The target is a bacteriocin immunity protein from Thaumasiovibrio subtropicus, or possibly one domain of it. Its binding site spans several helices, the neighbouring loops and the start of the chain, and mixes hydrophobic side chains with polar and charged ones. The binder is a 120-residue nanobody.

Target sequence: TNMYDYLYEYTESEFLEAMRLLMVPGVSEQIGLTDYEFEKLSDHMTALIVRDVQHPLDIGLMYSTEHPHLNSSPEKLITEIKRHCEAERIPCFRKS

Starting nanobody: QVQLVESGGGLVQPGGSLRLSCAASGFTVSSRAMSWVRQAPGEGFEWVSSISTDGSTRDGDSAKGRFTTSRDDAKNTLYLQMSNLQPEDTGVYYCATASTRNGEVLSVSWGQGTQVTVSS

Predicted structure:
Amino acid sequence: TNMYDYLYEYTESEFLEAMRLLMVPGVSEQIGLTDYEFEKLSDHMTALIVRDVQHPLDIGLMYSTEHPHLNSSPEKLITEIKRHCEAERIPCFRKS
Amino acid sequence: QVQLVESGGGLVQPGGSLRLSCAASGFTVSSRAMSWVRQAPGEGFEWVSSISTDGSTRDGDSAKGRFTTSRDDAKNTLYLQMSNLQPEDTGVYYCATASTRNGEVLSVSWGQGTQVTVSS
Repeated sequence: TNMYDYLYEYTESEFLEAMRLLMVPGVSEQIGLTDYEFEKLSDHMTALIVRDVQHPLDIGLMYSTEHPHLNSSPEKLITEIKRHCEAERIPCFRKS
Repeated sequence: QVQLVESGGGLVQPGGSLRLSCAASGFTVSSRAMSWVRQAPGEGFEWVSSISTDGSTRDGDSAKGRFTTSRDDAKNTLYLQMSNLQPEDTGVYYCATASTRNGEVLSVSWGQGTQVTVSS
């Protein structure tokens, strides 16, 4: 999947693929991403979430250990992003 | 356009063997590191095994001594040979890769997955 500038440019599937790479322990390293490349991708995806979703947890939606029901897997994270965007009428993932 | 398509999953008895395939298009399998990853029902993803561009492999704890990752450059295909399968190996198996340029990730690709079920 391509790395887009805005959340609404991603299909749900495209976003999921990137988040899996970030969130599955060991995979990014084992397919050869440097720490720098991983951090750049992580910063990019976090910025999409913070800027475009505007969730009350802010960066905590990604990183807080207090909310595993929302962020312990890429699927849970996407579910919460969709719920929040629908409730607040914010543009969300592009339909495929 | 990069695509990865896994196949070869199925139902086997404990102690059995399977060979999974990951057919790649849009890039040469020897040009990128690639990984096998699995997801058990109701669980998170687990890294299984990977292969570097030079052909060297690394195995996760669950795969060590039982699974062998290889590739066939002529067929542009990655393989996972699994032996001595146990019920704990049940899950969906995926292959994955990424491409980078100038220190940035350009794309991330995962296959659709192939189901492996180990049951008597």

All structures and outcomes here come from a structural model, so they are plausible predictions that no measurement has verified. Numbering runs sequentially along each chain rather than following an antibody scheme.

At the start, binder W47, S50 and R58 surround target Q30, while framework residues V37, F45 and W110 together cover target E17, R20, V24 and V27. CDR3 reaches target L21, L33, E37, K40 and L41, among others. Each mutant is made from and compared with the working design, the best so far. Mutations always belong to the binder.

Problem. S50 in CDR2 rests against target Q30 and hydrogen-bonds to it. What happens to binding if S50M is introduced?

Solution. Predicted binding decreases, and the mutant has no reliable placement on the target. Methionine is longer than serine and lacks its hydroxyl, so it probably loses the bond and crowds Q30. S50 stays.

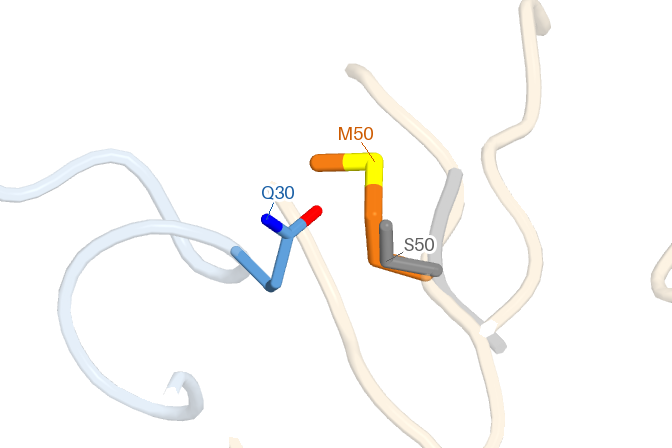
S50M beside target Q30, with the old side chain gray, the new one orange and target residues blue. Each close-up shows one of several predicted models, with close polar atoms joined by dashes; the text goes by what most predictions agree on, which may be fewer bonds.

Problem. T100 in CDR3 touches target E37 and forms a hydrogen bond with it. Does T100K tend to improve or spoil binding?

Solution. It is predicted to spoil it badly, and the working design is unchanged. Lysine beside glutamate looks attractive, but no dependable complex emerges. In this setting, a flexible chain may be a poor substitute for threonine's short-range bond.

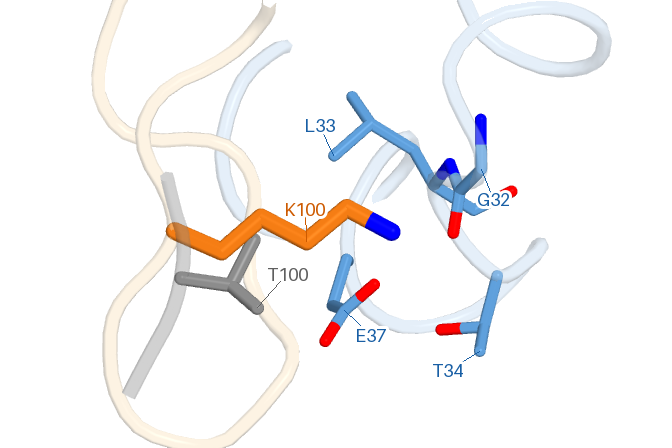
T100K laid onto the earlier design's pose, with target G32, L33, T34 and E37.

Problem. R58 in CDR2 leans on target Q30. In CDR3, T100 bonds to target E37, and G103 grazes target Y36, E37 and K40. Is R58N+T100K+G103N harmful or helpful?

Solution. Helpful, by prediction, and all three mutations enter the working design. N58 keeps the contact with target Q30 and adds a hydrogen bond, while N103 lies against target Y36. K100 forms a salt bridge with target E37, rests on L33 and bonds to the backbone of G32. Since T100K alone does poorly, its value seems to depend on one or both companions, and no single mutation can take the credit.

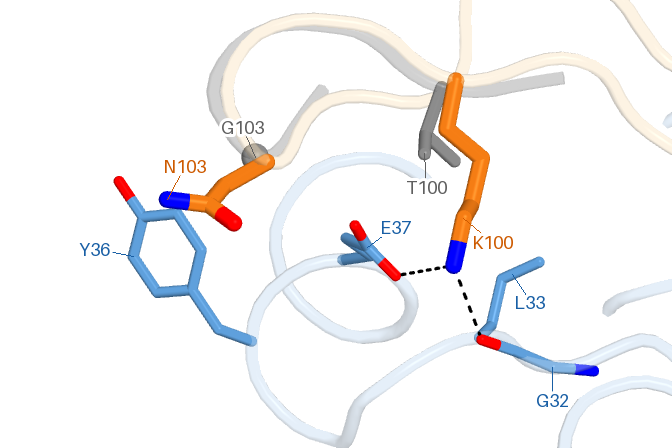
T100K and G103N with target G32, L33, Y36 and E37.

Problem. Binder N58 now touches and hydrogen-bonds to target Q30. What does N58G do to binding?

Solution. Computed binding falls sharply, leaving no trustworthy pose, so N58 is kept. Glycine removes the side chain and frees the backbone, which may loosen the part of the binder that meets Q30.

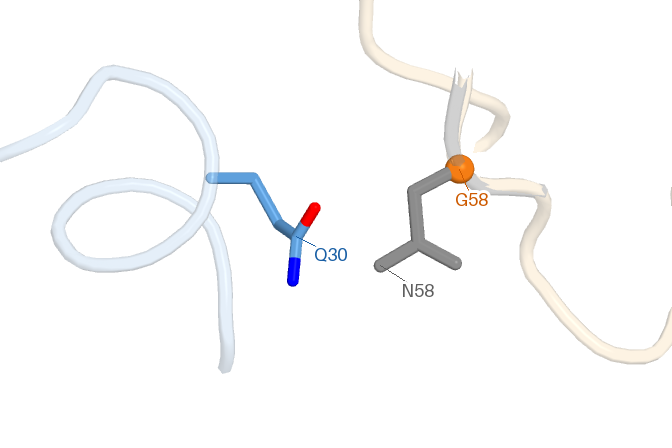
N58G overlaid on the earlier design's pose, beside target Q30.

Problem. N103 in CDR3 lies against target Y36. Is N103Y likely to improve binding or spoil it?

Solution. It is expected to spoil it severely, and N103 remains. Two tyrosines can stack, but the model settles on no convincing arrangement. The ring may be too bulky for a loop position that accommodates glycine and asparagine.

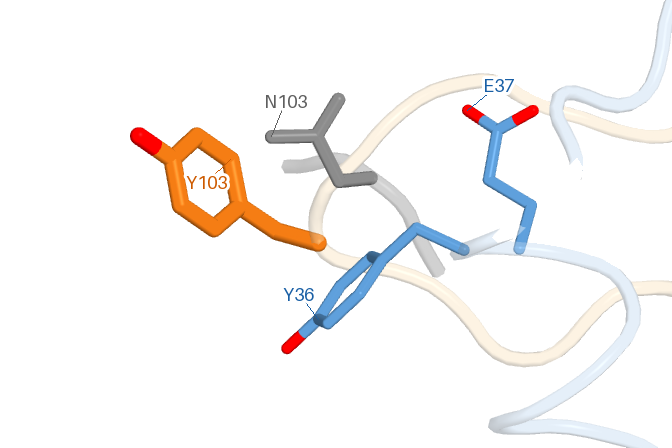
N103Y laid onto the earlier design's pose, with target Y36 and E37.

Problem. A33 in CDR1 contacts target I31. In CDR3, L106 shares a backbone hydrogen bond with target M3, and S109 brushes target T1 and E17. Does A33D+L106I+S109N harm or help?

Solution. It harms predicted binding and is dropped. D33 touches target I31 and G32, I106 keeps the backbone bond, and N109 stays peripheral. A carboxylate beside hydrophobic I31 plausibly pays a price for shedding water, though the three effects cannot be separated.

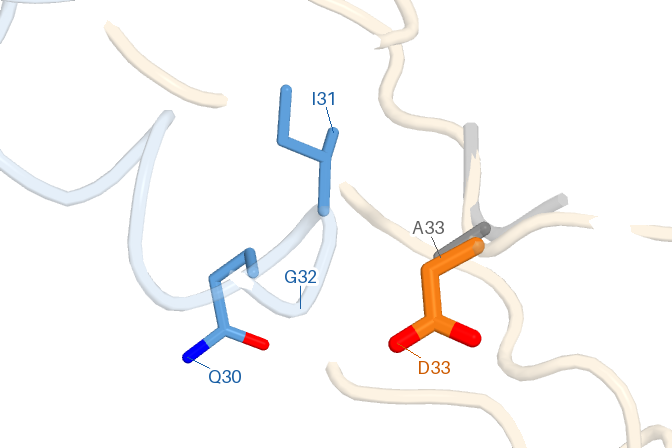
A33D with target Q30, I31 and G32.

Problem. S35 in CDR1 only just reaches target I31. What happens to binding with S35V?

Solution. Predicted binding increases, and V35 joins the working design. It sits against target I31, although binder V37 loses its contact with target V27. Replacing a small polar group with a branched hydrocarbon probably gives the isoleucine a better-matched surface, enough to outweigh that loss.

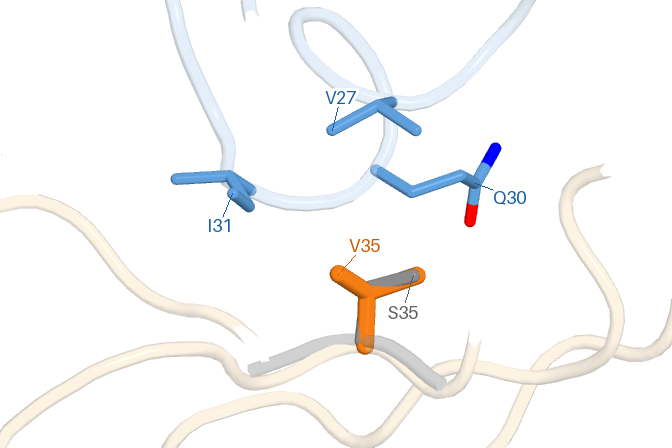
S35V with target V27, Q30 and I31.

Problem. Binder S50 bonds to target Q30. In CDR3, L106 now only skims target T1, N2 and M3, and S109 grazes target E17. Does S50W+L106V+S109R tend to improve or spoil binding?

Solution. The prediction is that it spoils it greatly, with no clear binding arrangement, and none of the three is kept. Tryptophan crowding Q30 would fit the earlier S50M result, but the CDR3 mutations may contribute too.

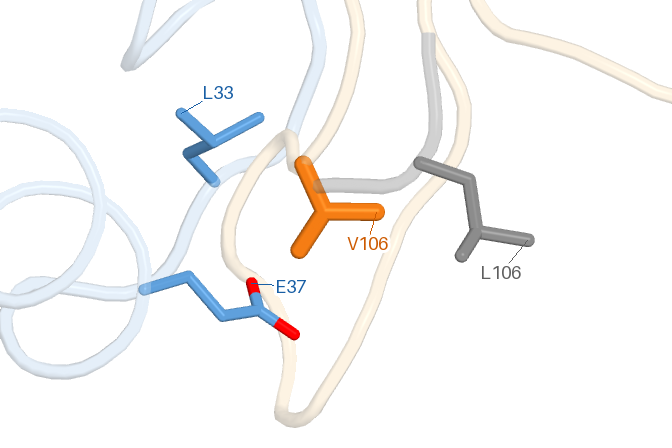
L106V overlaid on the earlier design's pose, with target L33 and E37.

Problem. Binder V35 rests on target I31. In CDR3, V105 contacts target L33 and L41, and S107 lightly touches target T1 and N2. Is V35I+V105I+S107L harmful or helpful?

Solution. Very harmful, according to the model, which cannot place this mutant reliably. All three side chains grow, two of them at established hydrophobic contacts, so overfilling is a reasonable guess, although the responsible position is unknown. The working design stands.

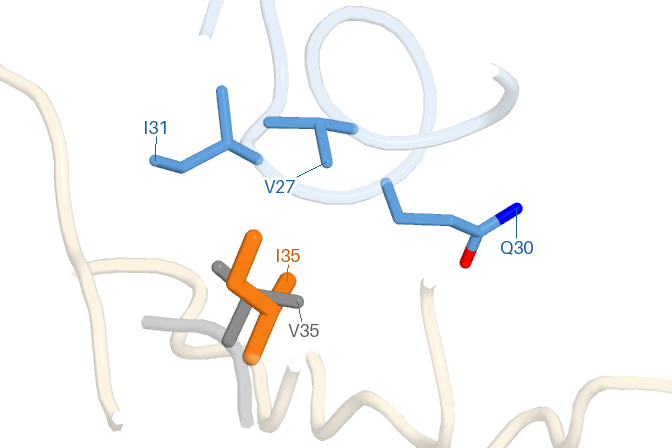
V35I with target V27, Q30 and I31.

Problem. Binder S50 still touches and bonds to target Q30, now with V35 and N58 in place. What happens to binding if S50M is introduced here?

Solution. Modelled binding drops steeply, again without a dependable pose, and S50 is retained. A loss in two backgrounds strengthens the inference that this position needs serine's small size, its hydroxyl or both.

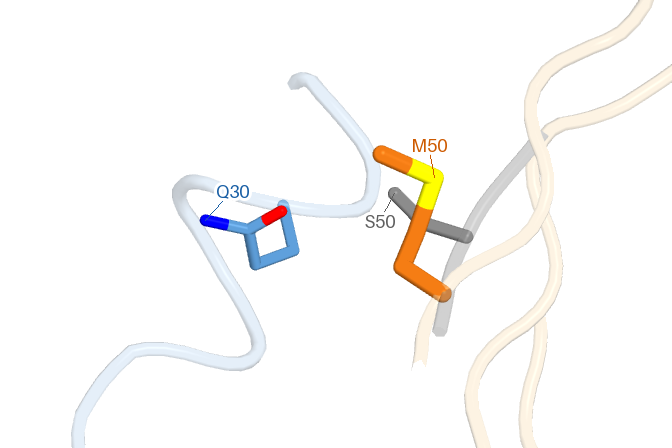
S50M next to target Q30.

Problem. N58 in CDR2 hydrogen-bonds to target Q30. Would N58K improve binding or spoil it?

Solution. It seems to do neither, as predicted binding is about the same, and the working design keeps N58. Lysine makes only glancing contact with Q30, so the hydrogen bond appears dispensable here. The earlier loss with glycine may therefore owe more to backbone flexibility or the absence of any side chain.

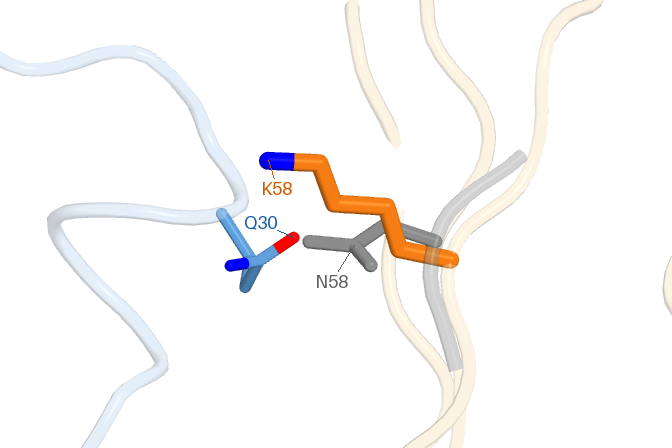
N58K beside target Q30.

Problem. V108 in CDR3 nestles against target E17, A18 and L21. Is V108T harmful or helpful?

Solution. Strongly harmful, by prediction, with no credible complex, so V108 stays. Threonine has nearly the shape of valine but trades a methyl for a hydroxyl. The likely trouble is polarity, since the side chains of target A18 and L21 offer that hydroxyl no partner.

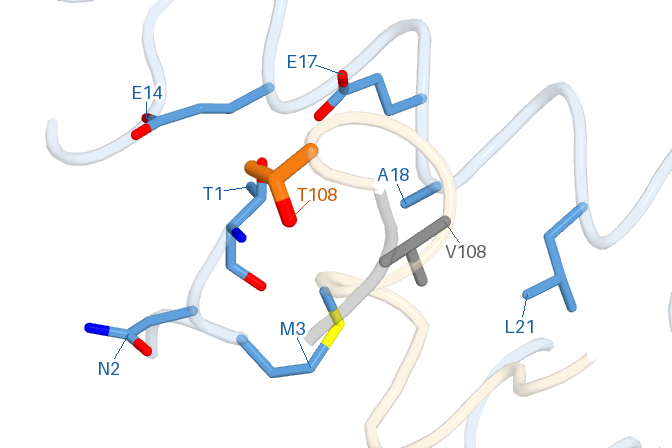
V108T laid onto the earlier design's pose, with target residues including E17, A18 and L21.

Problem. S107 in CDR3 makes slight contact with target T1 and N2. How does binding respond to S107R?

Solution. Predicted binding decreases greatly, the pose becomes uncertain, and S107 is kept. Serine's faint contacts do not explain so large a loss. Perhaps a long, charged side chain disturbs the fit between CDR3 and the start of the target chain.

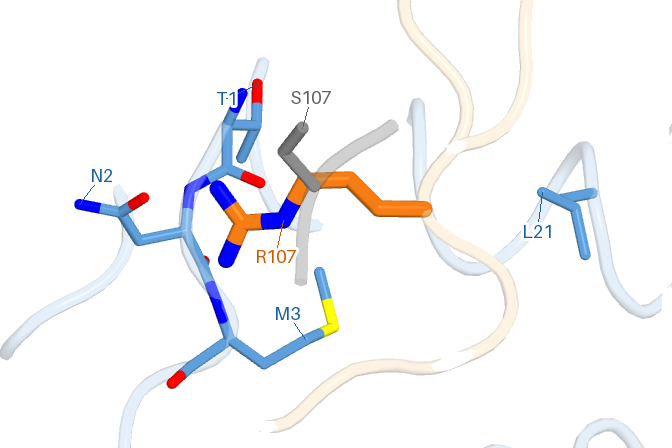
S107R overlaid on the earlier design's pose, with target T1, N2, M3 and L21.

Problem. In CDR3, A96 grazes target I31, S107 skims target T1 and N2, and S109 brushes target E17. Does A96Y+S107L+S109Q tend to improve or spoil binding?

Solution. It is computed to spoil it badly and is discarded, having no well-defined position on the target. Each mutation adds bulk, and light contact need not mean spare room. Every mutant that enlarges S107 fares poorly, but Y96 or Q109 could also be responsible here.

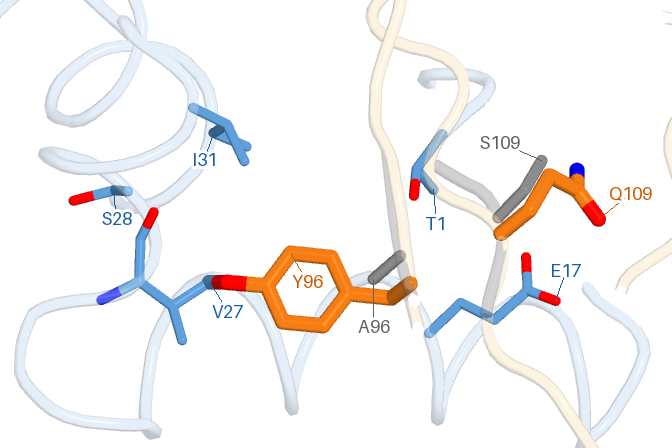
A96Y and S109Q with target T1, E17, V27, S28 and I31.

Problem. S52 in CDR2 has no consistent contact with the target. Does S52E harm or help?

Solution. It helps, the model predicts, and E52 enters the working design. Glutamate makes no lasting contact either, so its contacts do not explain the gain. An effect on loop shape or overall charge is possible but speculative.

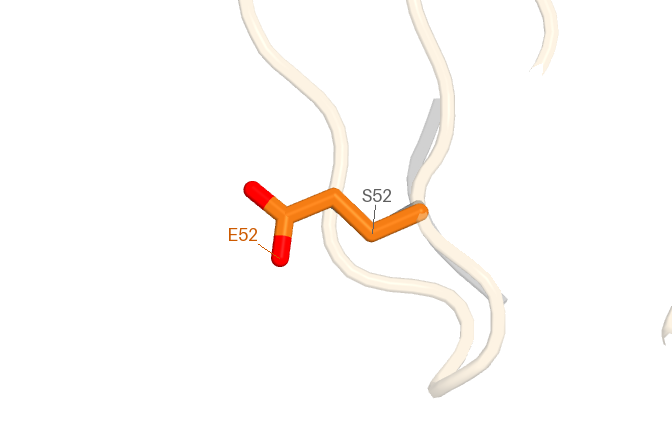
S52E, with no target residue close enough to be drawn.

Problem. In CDR3, E104 forms a salt bridge with target K40, and the backbone of L106 now bonds to target T1 and N2. Binder V108 rests on target E17, A18 and L21, with a backbone bond to N2. What happens to binding with E104Q+L106S+V108Y?

Solution. Expected binding falls a long way, no reliable complex appears, and the mutations are dropped. Glutamine removes the charge that pairs with K40, serine removes hydrophobic bulk, and tyrosine may overfill the valine's site. Any of these could contribute.

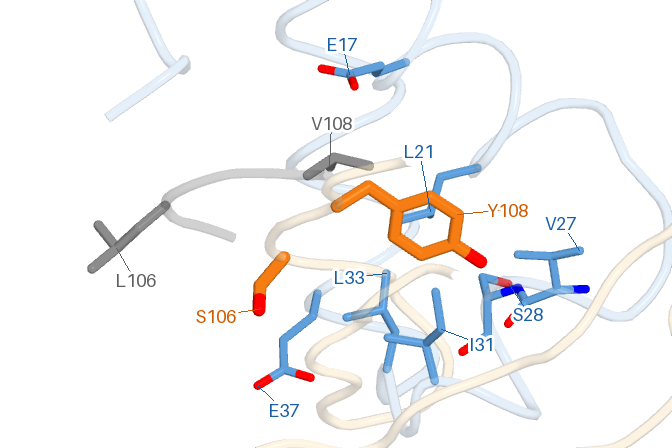
V108Y and L106S laid onto the earlier design's pose, with target residues including E17, L21, I31, L33 and E37.

Problem. S109 in CDR3 just brushes target E17. Is S109Y likely to improve binding or spoil it?

Solution. It is predicted to spoil it, and S109 remains. Tyrosine still only brushes E17, so the ring adds no evident grip. The contacts do not reveal why the mutant is worse.

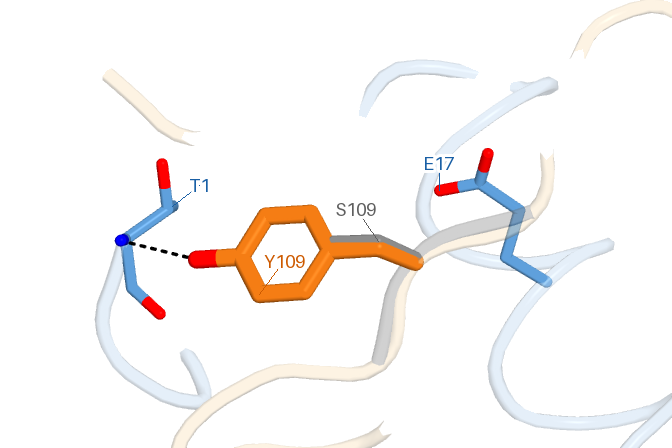
S109Y with target T1 and E17.

The best design overall carries S35V+S52E+R58N+T100K+G103N. Its predicted binding is far better than that of the starting nanobody, and its interface is modelled with moderate confidence.

Final nanobody: QVQLVESGGGLVQPGGSLRLSCAASGFTVSSRAMVWVRQAPGEGFEWVSSIETDGSTNDGDSAKGRFTTSRDDAKNTLYLQMSNLQPEDTGVYYCATASKRNNEVLSVSWGQGTQVTVSS

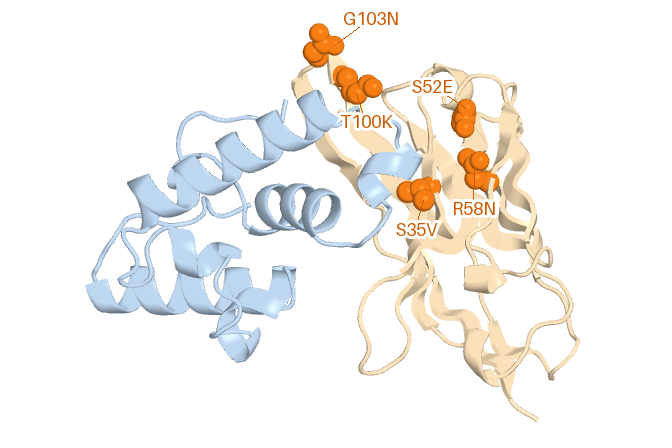
The whole final complex, with the target pale blue, the binder pale orange and side chains that differ from the start as orange spheres.

Against this target, the predictions favor compact hydrophobic side chains at the nonpolar patches: binder A33 and V35 on target I31, V105 on target L33 and L41, and V108 on target A18 and L21. The binder's framework aromatics F45, W47 and W110, never varied here, cover target E17, R20, V24, G26 and Q30. Target Q30 is best met by a small hydrogen-bonding serine at binder position 50, with asparagine or lysine at 58.

In CDR3, the favored design pairs K100 with target E37 and E104 with target K40, sets N103 against target Y36, and bonds through its backbone to target T1 and N2. K100 is favored only in the company of N58 and N103, and E52 in CDR2 is favored for no visible reason. The predictions argue against extra bulk at binder positions 50, 103, 107 and 109, glycine at 58 and a hydroxyl at 108. More tentatively, because the evidence comes from combined mutations, they also discourage a negative charge at 33 and larger replacements for the valines at 35, 105 and 108.